The target is UDP-glucose 4-epimerase from Bacteroidota: MKRVDATDKAKNLIQQLKEKHGDLMFYQAGGCCEGTQPQCFRKGEFYLRYKDVCIGTIEDIEFWVDKDLFEYWKHAHFELDVIDAIGAGGFSLEVPLGKTFKVNYRIFTQDEINLLDEVKLNT

The starting binder is a nanobody, numbered sequentially along its chain: QVQLVESGGGSVQPGGSLRLSCVVSGYTDYIQGRGWFRQVPGKGLEWVSGIYRLTSTAYYADSVKGRFTISQDNAKNTVYLQMNSLKPEDTAMYYCAAQLLDGRRGRLYDYWGKGTQVTVSS

The target site combines strand residues Tyr27, Gln39 and Phe41 with loops around Gly30, Glu45 and Phe91. The binder initially sets CDR2 against Glu45, while CDR3 reaches from Gly30 to Phe91. All structures and effects described here come from computational prediction rather than measurement.

## Positions 52 and 54

The first candidate has methionine in place of Tyr52 and lysine in place of Leu54. Both original residues touch target Glu45, and the tyrosine also meets Phe41 and hydrogen-bonds to the Phe91 backbone. With both mutations in place, predicted binding is stronger than for the starting design, and this becomes the working design.

Met52 keeps the packing but loses the hydrogen bond, while Lys54 adds contact with target Tyr47 and a bond to the Gly44 backbone. Lysine's reach may help, although neither mutation is tested alone.

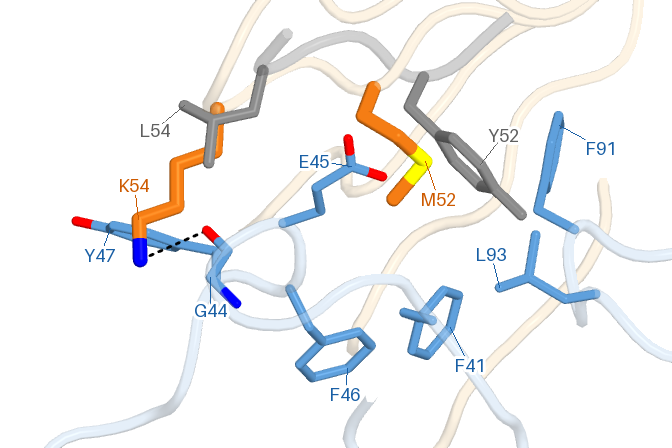
Met52 and Lys54 near target Phe41, Gly44, Glu45 and Tyr47, with old side chains gray, new ones orange and target residues blue. Here and below, any dashes link polar atoms that lie close in one sampled model; the description keeps to bonds found in a majority of the models.

## Position 33

Alanine stands in place of Gly33, which only grazes target Phe91. This variant's modelled binding outperforms that of the working design, and the mutation is kept. The added methyl group rests on Phe91, probably filling a small hydrophobic gap.

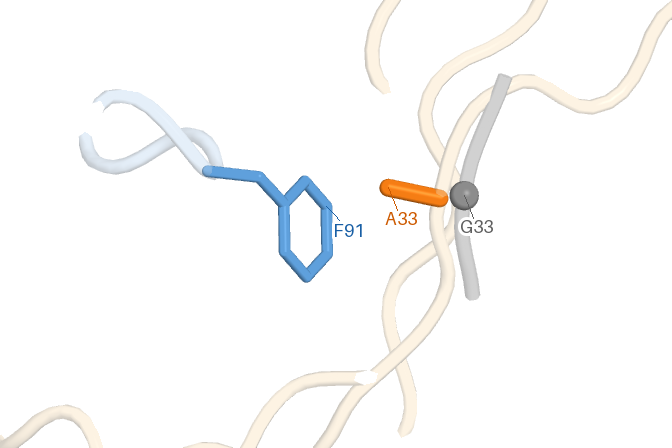
Alanine in place of Gly33, beside target Phe91.

## Positions 52 and 103

Glutamine is put in place of Met52, which lies against target Phe41 and Glu45, and glutamate in place of Gly103, which brushes Arg49. So modified, the binder falls in predicted affinity, and both mutations are dropped.

Glu103 hydrogen-bonds to target Tyr47 and, through its backbone, to Arg49, but Gln52 loses Phe41. A polar amide may suit that ring poorly, though either mutation could be responsible.

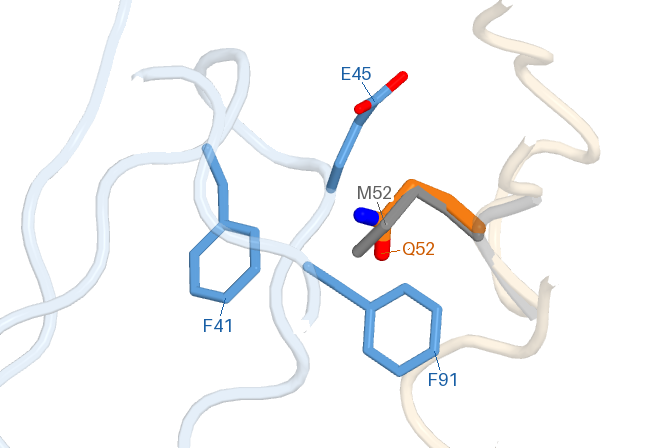
Glutamine in place of Met52, near target Phe41 and Glu45.

## Positions 57 and 59

This candidate has glutamate in place of Thr57 and methionine in place of Tyr59. Both old residues hydrogen-bond to target Glu45, and the tyrosine also contacts His21, Arg42 and Leu93. With this pair, the computed association seems to deteriorate sharply, so the working design stands.

Both bonds vanish, Met59 retains only target Leu93, and Glu57 sits close to Glu45. Trading hydrogen-bond donors for a repelling charge is the likely cost.

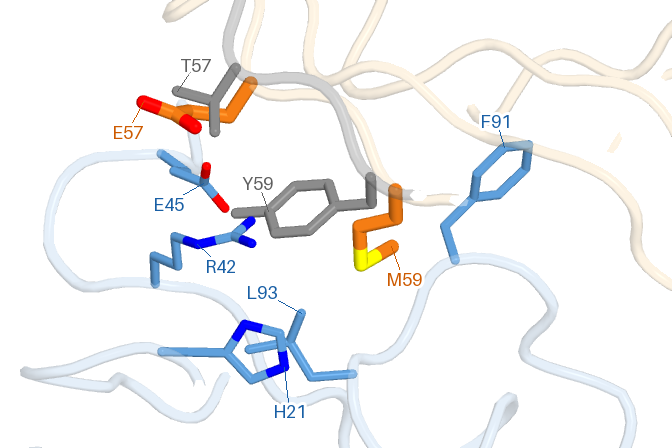
The Glu57 and Met59 mutations, near target His21, Arg42, Glu45 and Leu93.

## Position 110

Tyrosine goes in place of Asp110, which scarcely reaches target Gly90. With it, predicted binding is stronger than for the working design, and it is carried forward. Tyr110 lies against Gly90 and hydrogen-bonds to target Gln39. The benefit could come from these contacts or from removing a poorly partnered negative charge.

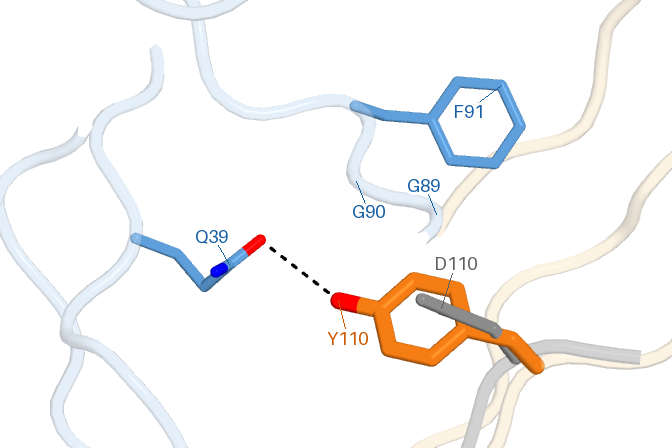
Tyrosine in place of Asp110, near target Gln39 and Gly90.

## Positions 35, 98 and 110

Here histidine stands in place of Gly35, threonine in place of Ala98 and phenylalanine in place of Tyr110. The two small residues only skim target Phe91, while the tyrosine engages Gln39 and Gly90. The variant's modelled binding greatly underperforms that of the working design, and it is discarded.

Phe110 cannot hydrogen-bond to Gln39, and Thr98 makes no lasting contact. His35 meets Phe91, but binder Ala33, Phe37 and Gln99 stop packing there, suggesting that added bulk disturbs the ring's pocket.

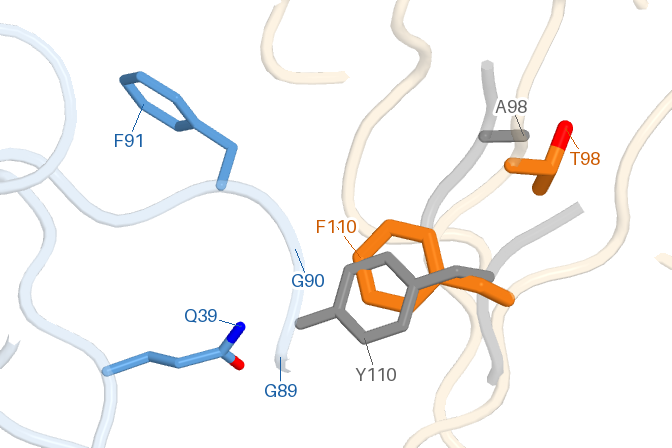
The Phe110 and Thr98 mutations, near target Gln39, Gly90 and Phe91.

## Position 101

Aspartate is introduced in place of Leu101, which touches target Tyr27, Phe46 and Arg49. Through this mutation the expected affinity falls, and leucine stays. Asp101 forms a salt bridge with Arg49 but leaves both aromatic rings, apparently a poor exchange in this setting.

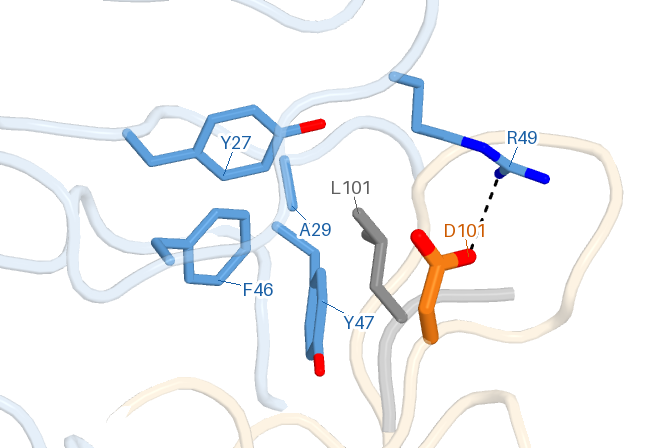
Aspartate in place of Leu101, near target Tyr27, Phe46 and Arg49.

## Positions 106 and 107

Leucine in place of Gly106 accompanies lysine in place of Arg107. The glycine shares a backbone hydrogen bond with target Gly30, and the arginine rests on Gly31. With these mutations, the modelled association seems to deteriorate greatly, and neither is retained.

Lys107 preserves its contact, whereas Leu106 loses the bond and touches target Asp68. Glycine may allow a close backbone approach that leucine prevents, although the two effects are not separated.

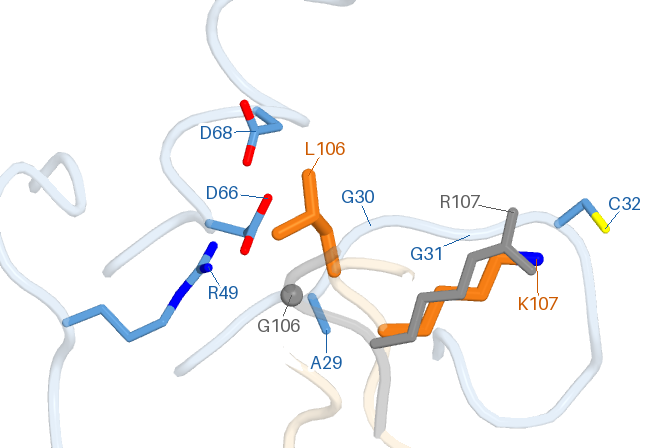
The Leu106 and Lys107 mutations, near target Gly30, Gly31 and Asp68.

## Positions 52 and 108

Phenylalanine stands in place of Met52, a neighbour of target Phe41 and Glu45, and histidine in place of Leu108, which contacts Ala29, Gln39 and Phe46. With both in place, predicted binding is far weaker than for the working design, which is unchanged.

Phe52 keeps the same partners, while His108 exchanges target Ala29 and Gln39 for Tyr27. Histidine's polarity or phenylalanine's rigidity may spoil the fit.

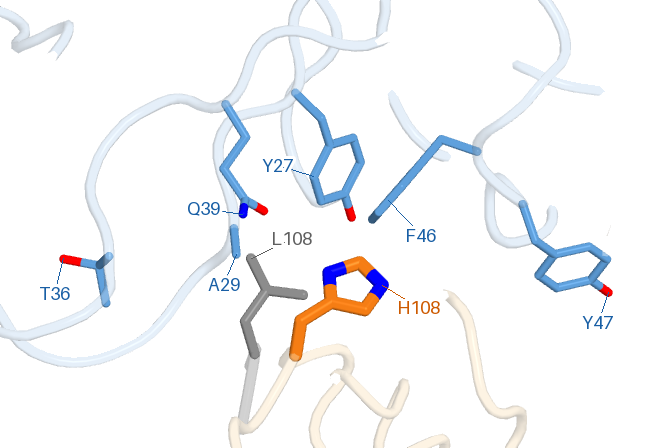
Histidine in place of Leu108, near target Tyr27, Ala29, Gln39 and Phe46.

## Serine at position 110

Serine goes in place of Tyr110, the partner of target Gln39 and Gly90. This variant's computed binding parallels that of the working design, which keeps tyrosine. Ser110 loses the hydrogen bond and hardly meets Gly90, so the earlier gain here may owe more to removing aspartate than to adding a ring.

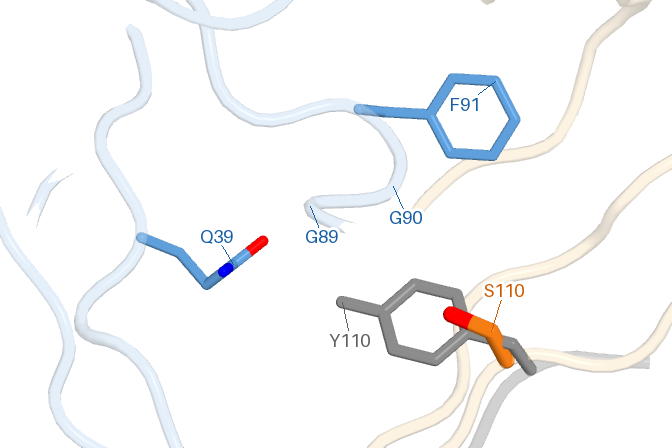
Serine in place of Tyr110, near target Gln39 and Gly90.

## Positions 109 and 110

Serine in place of Tyr110 returns, now with lysine in place of Tyr109, which has no stable target contact. Modified in this way, the binder rises in predicted affinity, and both mutations are adopted.

Lys109 touches target Cys33, and Ser110 hydrogen-bonds to target Glu34. Binder Gln99 switches its bond from Gln39 to Glu34, and binder Leu108 gains a backbone bond with target Gly35. Since serine alone is neutral, lysine appears to enable this rearrangement, perhaps with serine's help.

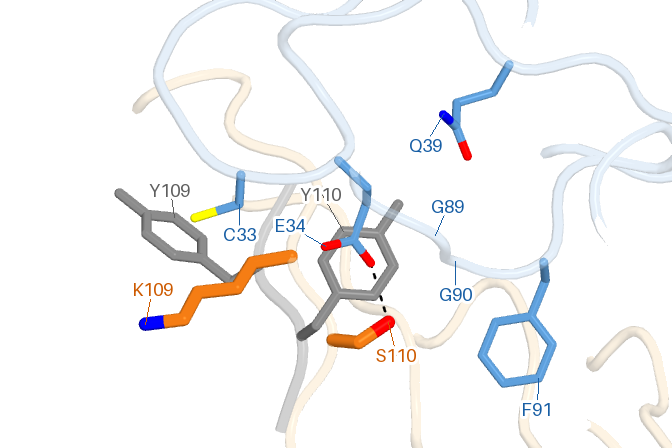
The Lys109 and Ser110 mutations, near target Cys33, Glu34 and Gln39.

## Position 99

Phenylalanine is put in place of Gln99, which bonds to target Glu34 and leans on Phe91. With this mutation, the computed association seems to deteriorate severely, and glutamine remains.

Phe99 contacts target Gln39, Phe41 and Phe91, but the binder loses that Glu34 bond and links to target Cys32, Cys33 and Gly35. Glutamine probably supports this arrangement of the loop.

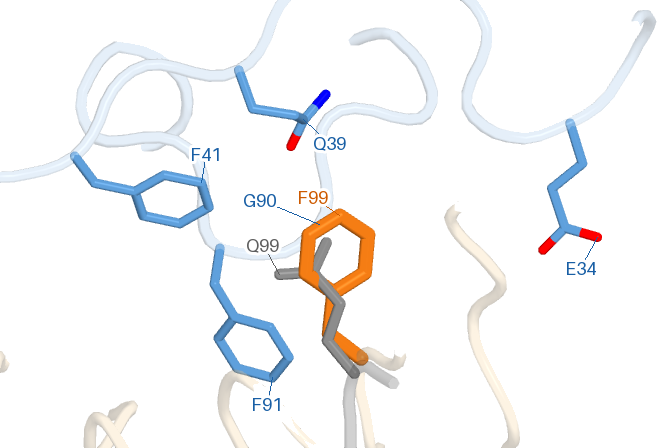
Phenylalanine in place of Gln99, near target Glu34, Gln39, Phe41 and Phe91.

## Positions 99, 101 and 110

This candidate combines phenylalanine in place of Gln99, aspartate in place of Leu101 and tyrosine in place of Ser110. The glutamine and serine bond to target Glu34, and the leucine touches Tyr27, Phe46 and Arg49. With all three in place, predicted binding is stronger than for the working design, which this candidate replaces.

The pose shifts, and binder Gly103 and Gly106 lose their backbone bonds. Phe99 lies against target Thr36, Gln39 and Phe41, and Asp101 forms a salt bridge with Arg49. Tyr110 settles among target Thr36, Gln39, Gly90 and Phe91, hydrogen-bonding to Gln39 and the Phe91 backbone. Phe99 and Asp101 are each unfavorable when introduced singly, so the mutations probably depend on one another in the new pose.

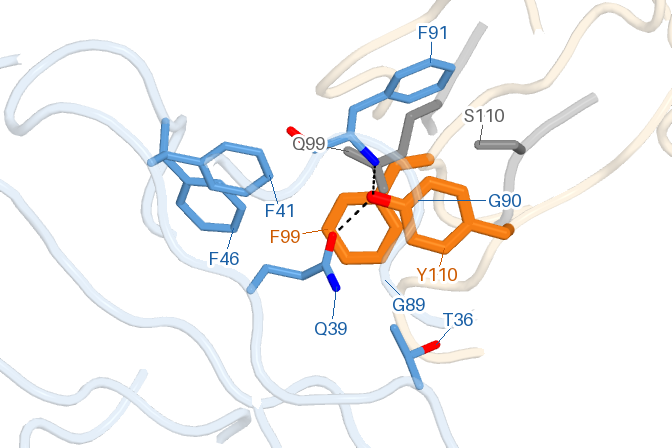
The Phe99 and Tyr110 mutations, near target Thr36, Gln39, Phe41 and Phe91.

## Positions 34, 99 and 101

Methionine stands in place of Arg34, which grazes target Phe91, and leucine in place of both Phe99 and Asp101, whose contacts are just described. The variant's modelled binding underperforms that of the working design, and it is set aside.

Leu99 touches only target Phe91, Leu101 regains its aromatic neighbours, and the two glycine backbone bonds return, while Tyr110 loses its packing against Gln39. This partial return to earlier contacts may undermine the shifted pose.

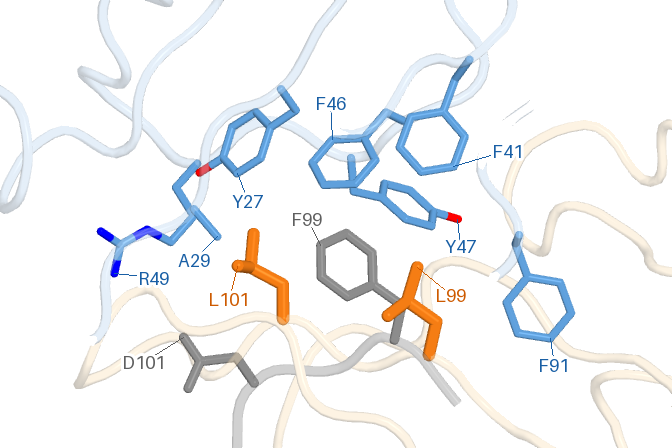
The Leu99 and Leu101 mutations, near target Tyr27, Phe46, Arg49 and Phe91.

## Position 52

Histidine goes in place of Met52, which still rests on target Phe41 and Glu45. Through this mutation the expected affinity falls, so methionine is kept. His52 has the same partners, and although binder Phe99 loses target Thr36, the contacts offer no clear explanation.

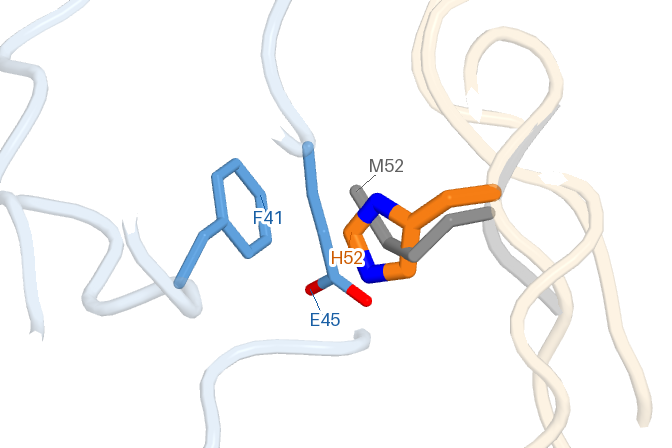
Histidine in place of Met52, beside target Phe41 and Glu45.

## The resulting design

The best design overall carries Ala33, Met52, Lys54, Phe99, Asp101, Lys109 and Tyr110: QVQLVESGGGSVQPGGSLRLSCVVSGYTDYIQARGWFRQVPGKGLEWVSGIMRKTSTAYYADSVKGRFTISQDNAKNTVYLQMNSLKPEDTAMYYCAAFLDDGRRGRLKYYWGKGTQVTVSS

Its interface is modelled with confidence, and its predicted binding is far stronger than at the start.

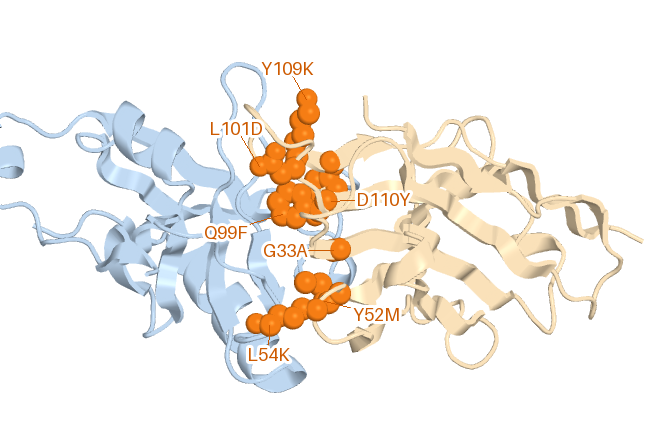
The final complex, with the target pale blue, the binder pale orange and mutated side chains as orange spheres.

The predictions favor a binder that surrounds target Phe91 with small residues at 33 and 97 and aromatics at 37 and 47. Target Glu45 is best met by neutral hydrogen-bond donors at 55, 57 and 59, with flexible methionine at 52 and lysine at 54 nearby. In CDR3, the predictions favor leucine at 108 against target Phe46, and Phe99, Asp101 and Tyr110 as a set, with the rings at target Gln39 and the acid at Arg49.

They disfavor Phe99 or Asp101 introduced alone, and histidine at 52. On the evidence of combined mutations only, they also argue against an acid beside target Glu45, extra bulk at binder positions 35 and 98, a large residue at 106 and a polar one at 108.